The target was an HTH arsR-type domain-containing protein.

Target sequence: MNNNVELCQCKEVQDQVVKNIKESIPDEAVVQKLAELFKVFGDGTRLKIIYALLQKELCVCDICEIVEMSQSSVSHQLRLLKTTGLVKYRKEGKTVFYSLDDEHVNSIFSVGLSHIKHKLNI

Starting minibinder: HHGEEEEEEEEELIDELLDIDEELDAMLEEAKEIEFILKQMLRNAGPGDRKRVRKILRDFQKNVVDPLMSMADEVLNMIYEIQNQ

Co-folded model of the target and the binder:
Amino acid sequence: MNNNVELCQCKEVQDQVVKNIKESIPDEAVVQKLAELFKVFGDGTRLKIIYALLQKELCVCDICEIVEMSQSSVSHQLRLLKTTGLVKYRKEGKTVFYSLDDEHVNSIFSVGLSHIKHKLNI
Amino acid sequence: HHGEEEEEEEEELIDELLDIDEELDAMLEEAKEIEFILKQMLRNAGPGDRKRVRKILRDFQKNVVDPLMSMADEVLNMIYEIQNQ
């Protein structure tokens, strides 16, 4: 006697789980904005700048020295970061200081770095 | 009194350049919102419209986004030059 009860029940439960997940996917506009955010993080140079700013508020000169890049390259990267809402600046006298825009940026980077260090056993 | 007057003039110029930078940044933010809308339109475009929407997006990037970015980069470059003589 062929008993298909477990196969049919597994399929029906899996079909309902799949349907529920499908309906819970965030709106397409939200998904695309999230993808854009991660594209900004997906650059080694920008990650080094974010790491430096995680440690301290820094002027452009200090960032250039830390990441070993020209001022024009660093300024371009800082513009990209500012436009996407990841960094902000303020002026003090003649000096412009950059910092991370909020705690979400800190958390995203820190969790990602922690995950990678765990995978590499460092 | 060359040193003191020159330093005050440099600070005032940096203030003006930062004001310009804020205006360029605001314009760039608006341009990036429009770019996002165009990307959504491309994603949702039917087969008959996809090539046309792609051209509109690429033209907007080339003629609006890229020049705004370049101008903003140059303003920060000028501030850096003033800071470092």
């Amino acid at each position: 006697m062929n008993n298909n009860v477990e196969l049919c029940q597994c399929k029906e439960v899996q079909d309902q789980v799949v349907k529920n997940i499908k309906e819970s996917i965030p709106d397409e506009a939200v998904v695309q904005k999230l993808a854009e955010l991660f594209k900004v993080f997906g650059d080694g140079t920008r990650l080094k700048i974010i790491y430096a700013l995680l440690q301290k508020e820094l002027c452009v000169c200090d960032i250039c020295e830390i990441v070993e890049m020209s001022q024009s390259s660093v300024s371009h990267q800082l513009r990209l970061l500012k436009t996407t809402g990841l960094v902000k600046y303020r002026k003090e006298g003649k000096t412009v200081f950059y910092s991370l825009d909020d705690e979400h940026v800190n958390s995203i980077f820190s969790v990602g770095l922690s995950h990678i260090k765990h995978k590499l056993n460092i | 009194h060359h040193g003191e007057e020159e330093e005050e003039e440099e600070e005032e110029l940096i203030d003006e350049l930062l004001d310009i930078d804020e205006e360029l940044d605001a314009m760039l933010e608006e341009a990036k919102e429009i770019e996002f809308i165009l990307k959504q339109m491309l994603r949702n475009a039917g087969p008959g419209d996809r090539k046309r929407v792609r051209k509109i997006l690429r033209d907007f990037q080339k003629n609006v986004v890229d020049p705004l970015m370049s101008m903003a980069d140059e303003v920060l470059n000028m501030i850096y030059e003033i800071q470092n003589q």

All structures and outcomes described here were computed, and none was measured in an experiment.

## Mutant 1: D25T

D25T made the binder a better predicted partner for the target than the starting design. Asp25, on the binder's first helix, had formed salt bridges with target Arg79 and Lys82, whereas threonine simply rested against Lys82. The contacts alone did not explain why giving up salt bridges helped. This mutant became the working design.

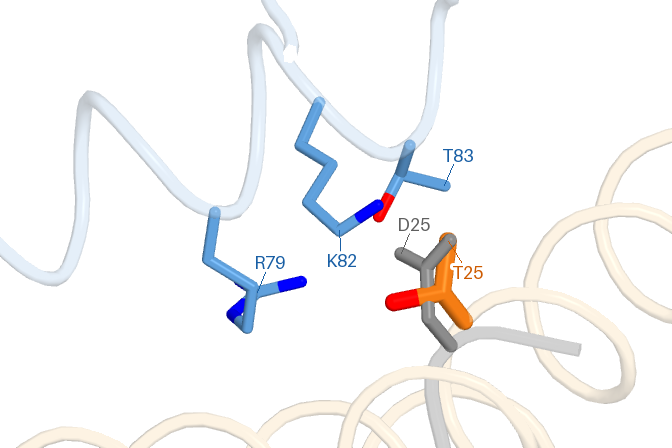
D25T beside target Arg79, Lys82 and Thr83, with the old side chain in gray, the new one in orange and target residues in blue. Each close-up shows one of several predicted models, with close polar atoms joined by dashes; some don't hold up in repeat predictions, and the text doesn't count them.

## Mutant 2: A72G

Under A72G, predicted affinity moved upward. Ala72, on the binder's second helix, had leaned against target Arg79, and glycine made a backbone hydrogen bond to it instead. Removing the methyl group may have let the arginine reach the main chain. The mutation was kept, and in the resulting model binder Thr25 hydrogen-bonded to target Arg79 and Lys82.

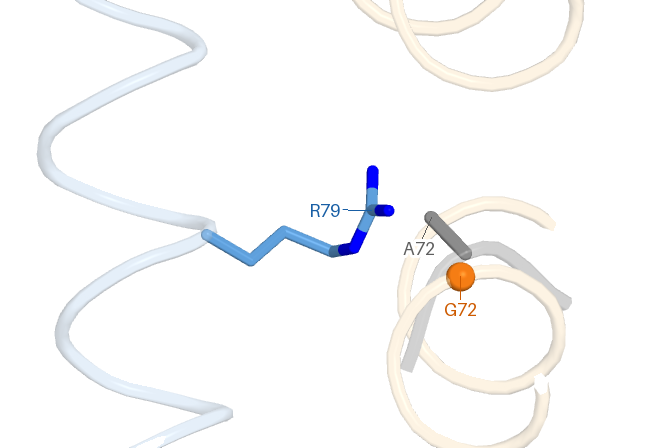
A72G beside target Arg79.

## Mutant 3: D21I, T25Y, N77Y

Once D21I, T25Y and N77Y were introduced, the predicted interaction weakened greatly, and the binder could not be placed reliably. Binder Asp21 had made salt bridges with target Arg79 and Lys82 and a hydrogen bond to Tyr89. Binder Thr25 had engaged the same basic pair, while Asn77 only grazed target Gln71. Stripping polar partners from that pair was a plausible cause, though the mutations were not separated. None was kept.

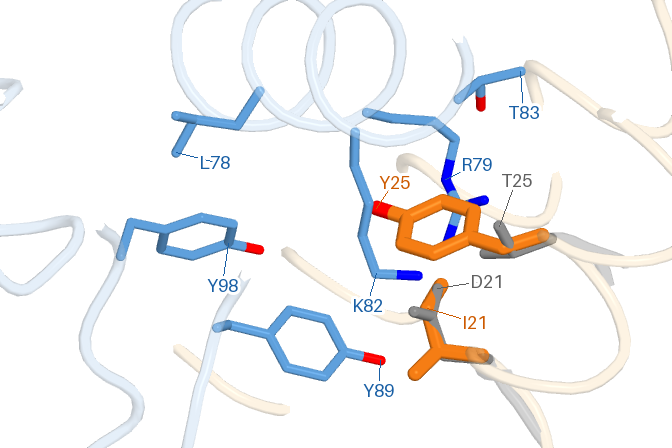
D21I and T25Y overlaid on the earlier design's pose, near target Arg79, Lys82 and Tyr89.

## Mutant 4: L18M, E29R, Y80A

For binding the target, L18M, E29R and Y80A together were predicted to beat the working design. Binder Met18 lay against target Tyr89, Lys91 and Val96, as leucine had. Where Glu29 had scarcely reached target Lys82 and Thr83, the longer Arg29 hydrogen-bonded to their backbone and packed against Thr83. Arginine suits such a spot, since carbonyls near a helix end are often free to accept hydrogen bonds.

On the second helix, Ala80 touched target Val60 and Gln71, where tyrosine had touched Cys61 and Gln71, and binder Asn77 gained a backbone hydrogen bond to Gln71. No single mutation could be credited, and all three entered the working design.

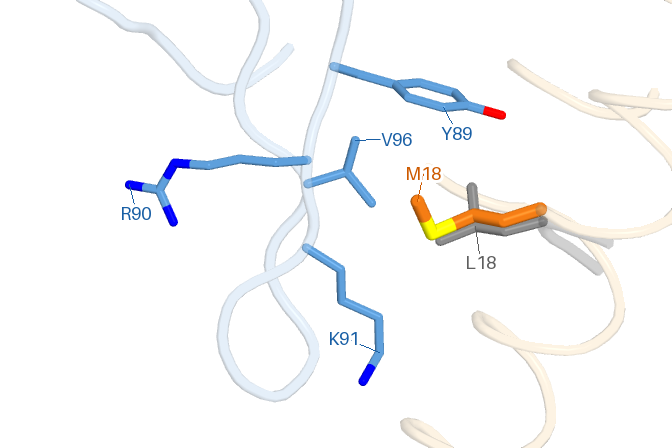
L18M beside target Tyr89, Lys91 and Val96.

## Mutant 5: I14M, R43E, A80M

With I14M, R43E and A80M, computed affinity fell sharply. Binder Met14 still met target Lys91 and Lys94, and Met80 still met target Val60 and Gln71. Binder Arg43, however, had paired with target Glu28 and rested on Gln32, and glutamate held neither contact. Replacing a salt bridge with like charges probably hurt, and the extra bulk at position 80 may have added to it. The mutant was dropped.

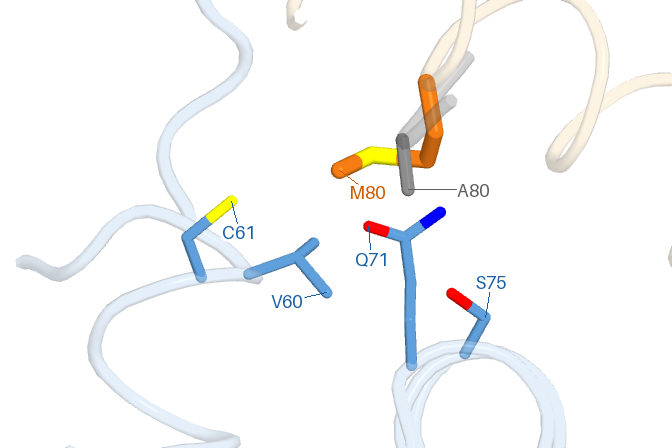
A80M beside target Val60, Cys61, Gln71 and Ser75.

## Mutant 6: D21R, L28G, R29D

After D21R, L28G and R29D went in, the modelled interaction became far weaker, with no dependable bound arrangement. The mutations put a positive charge where binder Asp21 had paired with target Arg79 and Lys82, removed the leucine resting on target Thr83, and took away the hydrogen bond donors of binder Arg29. Any of these could have been costly, and the working design stayed as it was.

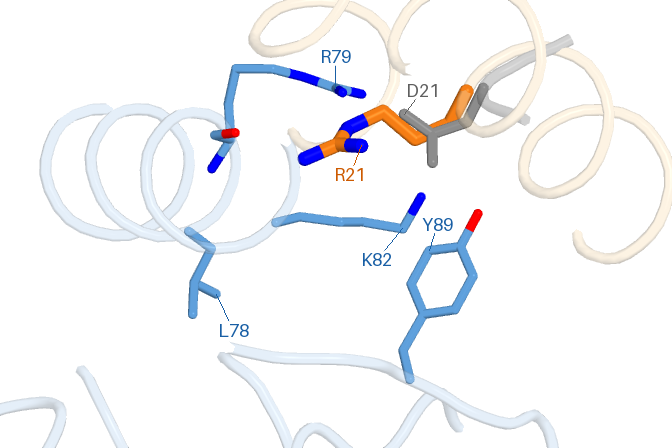
D21R overlaid on the earlier design's pose, near target Arg79, Lys82 and Tyr89.

## Mutant 7: D15Y, R29W, E81V

D15Y, R29W and E81V left the binder far inferior to the working design in predicted binding. Binder Asp15 had formed a salt bridge with target Lys91, which tyrosine merely brushed. Trp29 found no lasting contact in place of arginine's bonds to the target backbone, and position 81 remained marginal to target Gln71. The lost polar contacts seemed the likeliest explanation, and the set was discarded.

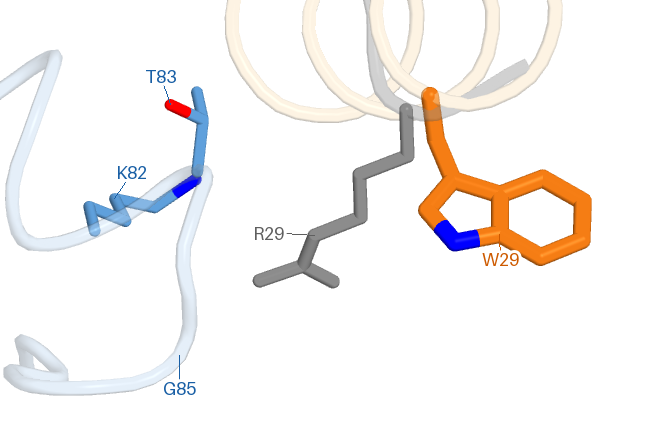
R29W beside target Lys82, Thr83 and Gly85.

## Mutant 8: Q40I

Under Q40I, predicted affinity hardly moved. Both glutamine and isoleucine at this first-helix position lay against target Gln32, suggesting that the contact did not need an amide. The binder retained Gln40.

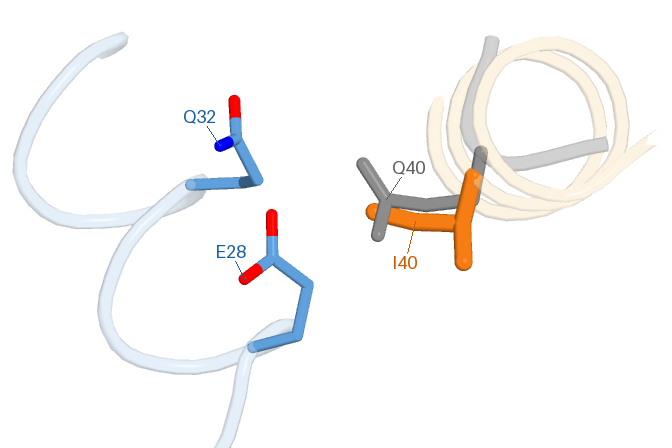
Q40I beside target Glu28 and Gln32.

## Mutant 9: Q83K

Once Q83K was introduced, the computed interaction weakened. Gln83, near the binder's C terminus, had packed against target Thr95 and Val96 and hydrogen-bonded to the Val96 backbone. Lysine kept only the Thr95 contact, and its charge may have been unwelcome near target Lys94. A new contact between binder Glu7 and that target lysine did not make up the difference, so Gln83 stayed.

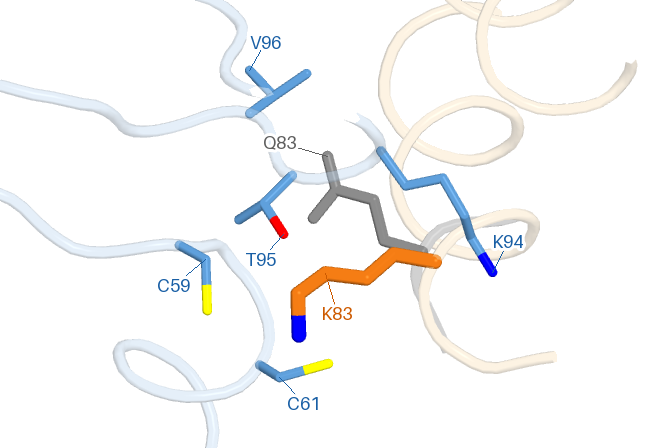
Q83K beside target Lys94, Thr95 and Val96.

## Mutant 10: R29Y, R43N, G72Q

The mutant carrying R29Y, R43N and G72Q was predicted to bind far less well than the working design. Neither Tyr29 nor Asn43 held on to the target as the arginines had. Binder Gln72 packed against target Arg79, which gained a salt bridge with binder Asp73 but lost the one with Asp21. Binder Glu22 also lost its bonds to target Lys82 and Tyr89. The damage could not be assigned to one mutation, and none was carried forward.

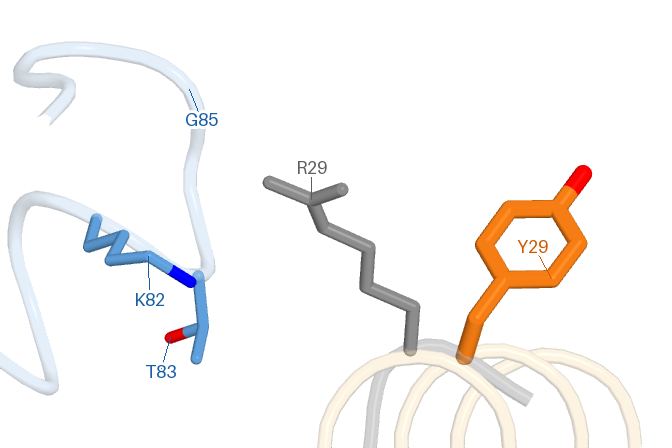
R29Y beside target Lys82, Thr83 and Gly85.

## Mutant 11: Q83M

With Q83M, expected affinity stayed about level. Methionine gave up glutamine's hydrogen bond to the target Val96 backbone but still packed against both Thr95 and Val96. Set beside Q83K, this suggested that the bond was dispensable, and that lysine had suffered from its charge or from losing the valine contact. The working design kept Gln83.

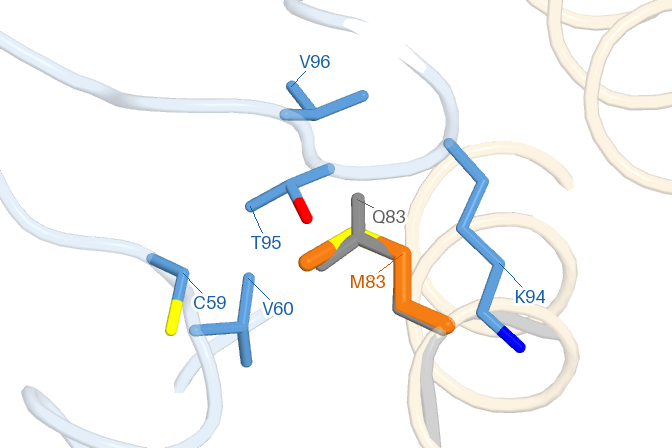
Q83M beside target Lys94, Thr95 and Val96.

## Mutant 12: L28Q, R29H, Q40S

Introducing L28Q, R29H and Q40S weakened the predicted interaction. Binder Gln28 replaced leucine's packing on target Thr83 with hydrogen bonds to Arg79 and Thr83. Meanwhile, binder His29 only skimmed Thr83, without arginine's backbone bonds, and Ser40 lost touch with target Gln32. The new hydrogen bonds apparently did not cover the losses, and the mutant was set aside.

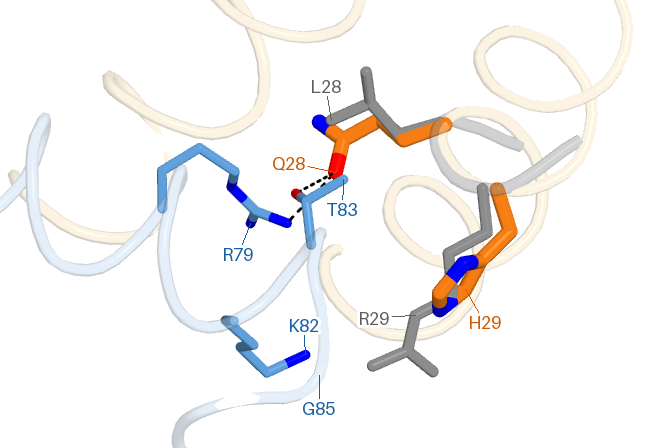
L28Q and R29H beside target Arg79, Lys82 and Thr83.

## Mutant 13: E11S

In predicted binding, E11S put the binder on par with the working design. Glu11, early in the first helix, had rested on the target loop at Gly93 and Lys94. Serine kept the Lys94 contact and hydrogen-bonded to target Lys91, seemingly an even exchange. It was not adopted.

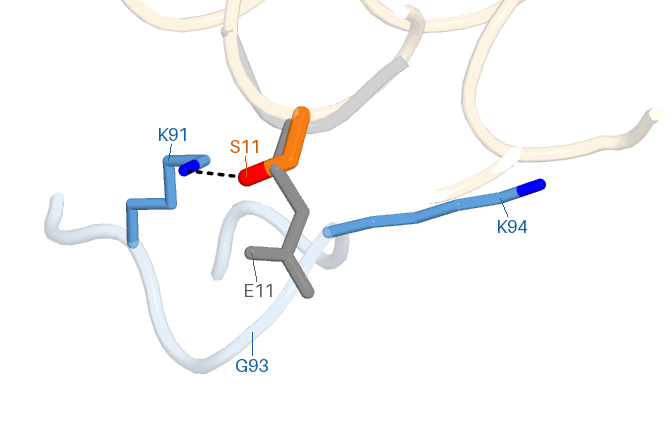
E11S beside target Lys91, Gly93 and Lys94.

## Mutant 14: F36V, R43E, L76F

Under F36V, R43E and L76F, modelled affinity moved downward. Binder Phe36 had covered target Ala29, Gln32 and Lys33, but the smaller valine made no stable contact. Glu43 again lost the salt bridge to target Glu28, and binder Arg29 let go of target Lys82 and Thr83.

On the second helix, Phe76 kept leucine's contacts with target Leu78 and Arg79 and also reached Lys82, Tyr89 and Tyr98. Whether that would help on its own remained unknown, and all three mutations were dropped.

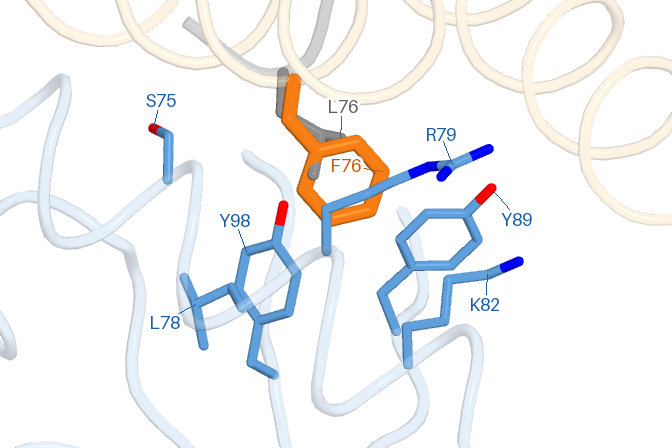
L76F beside target Leu78, Arg79, Lys82, Tyr89 and Tyr98.

## Mutant 15: E7R

Once E7R was introduced, the predicted interaction persisted essentially unaltered. Binder Glu7 had only grazed target Lys94, and arginine found no consistent partner. This position probably lay too far out on the rim for a charge reversal to matter. Glu7 remained.

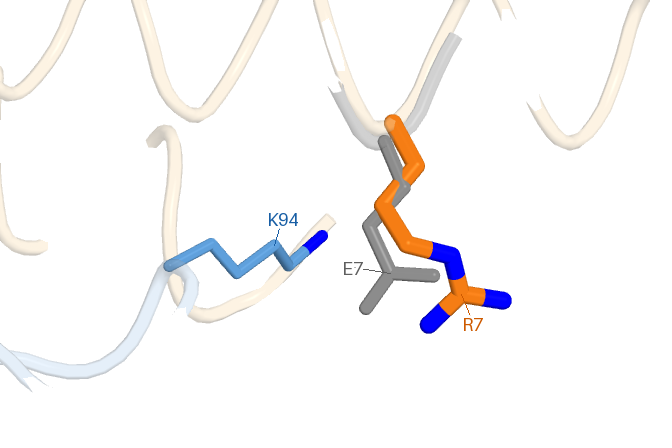
E7R beside target Lys94.

## Mutant 16: T25L

T25L made the binder a poorer predicted partner than the working design. Leucine packed against target Arg79, Lys82 and Thr83 but could not reproduce threonine's hydrogen bonds to the first two. Since threonine had also outdone aspartate, the site appeared to prefer a small, neutral, polar side chain. Thr25 was retained.

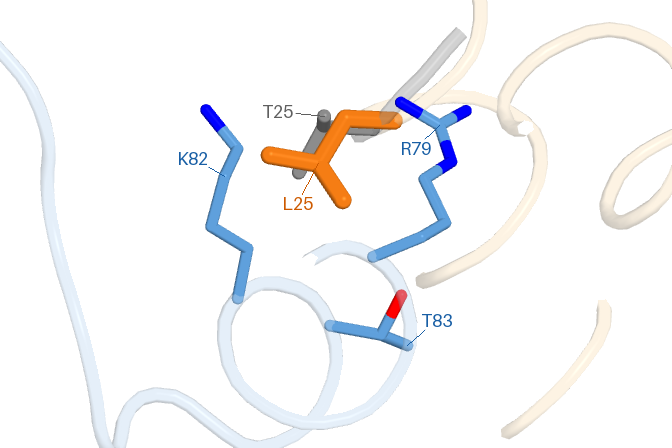
T25L beside target Arg79, Lys82 and Thr83.

## Mutant 17: E33D

Under E33D, computed affinity showed no real movement. Binder Glu33 had formed a salt bridge with target Lys33, and the shorter aspartate did too, presumably because the flexible lysine could adjust. The working design was left unchanged.

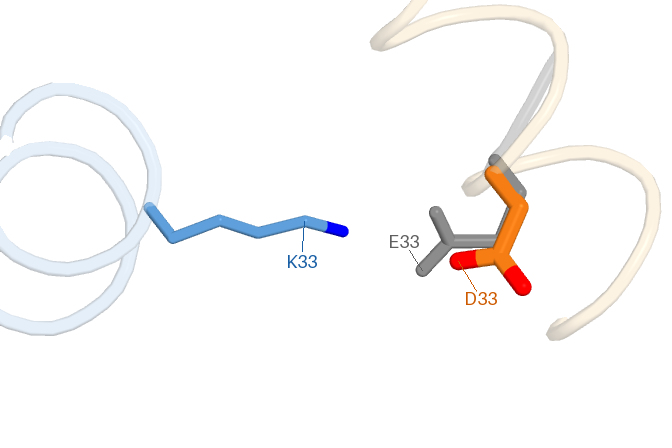
E33D beside target Lys33.

## Mutant 18: A80Q

With A80Q in place, the modelled interaction weakened. Glutamine touched target Val60 and Gln71 just as alanine had, but its neighbors on the second helix lost contacts: Asp73 its packing on target Arg79, Leu76 its packing on target Leu78, and Asn77 its backbone hydrogen bond to target Gln71. A larger side chain may have nudged the helix away, which would also fit the mutants involving tyrosine and methionine here. Ala80 stayed.

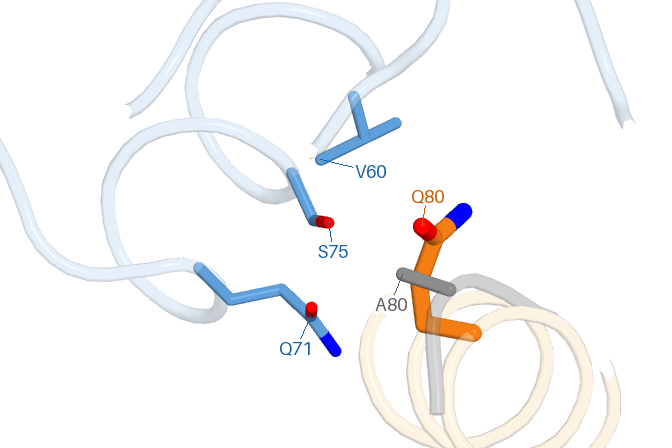
A80Q beside target Val60, Gln71 and Ser75.

## The final design and what the target favored

The best design was mutant 4, carrying L18M, D25T, E29R, A72G and Y80A. It was predicted to bind far better than the start, with a confidently modelled interface.

Final sequence: HHGEEEEEEEEELIDELMDIDEELTAMLREAKEIEFILKQMLRNAGPGDRKRVRKILRDFQKNVVDPLMSMGDEVLNMIAEIQNQ

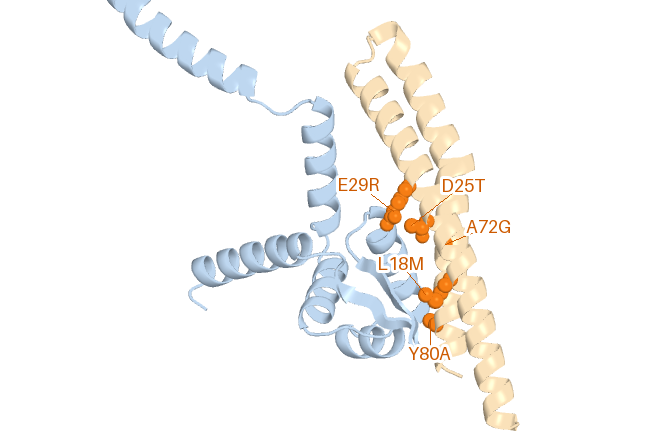
The final complex, with the target in pale blue, the binder in pale orange and side chains that differ from the start as orange spheres.

The predictions favored polar partners around target Arg79, Lys82 and Tyr89: acids at binder positions 21 and 22, and a small, neutral hydrogen-bonding residue at 25. On one side, binder Asp15 paired with target Lys91, beside nonpolar packing from Ile14 and Met18. On the other, binder Arg29 reached the backbone of target Lys82 and Thr83, Leu28 and Phe36 supplied hydrophobic contact, and Arg43 paired with target Glu28. Apart from position 25, these preferences were inferred from contacts and combined mutations.

On the binder's second helix, the predictions favored very small residues at 72 and 80, and an uncharged side chain at 83 able to pack against target Thr95 and Val96. Binder positions 7, 11, 33 and 40 tolerated the single substitutions tried. The changes they argued against were hydrophobic or positive replacements for the acids at 15 and 21, bulk at 25 or 80, lysine at 83, and the loss of the arginines at 29 and 43.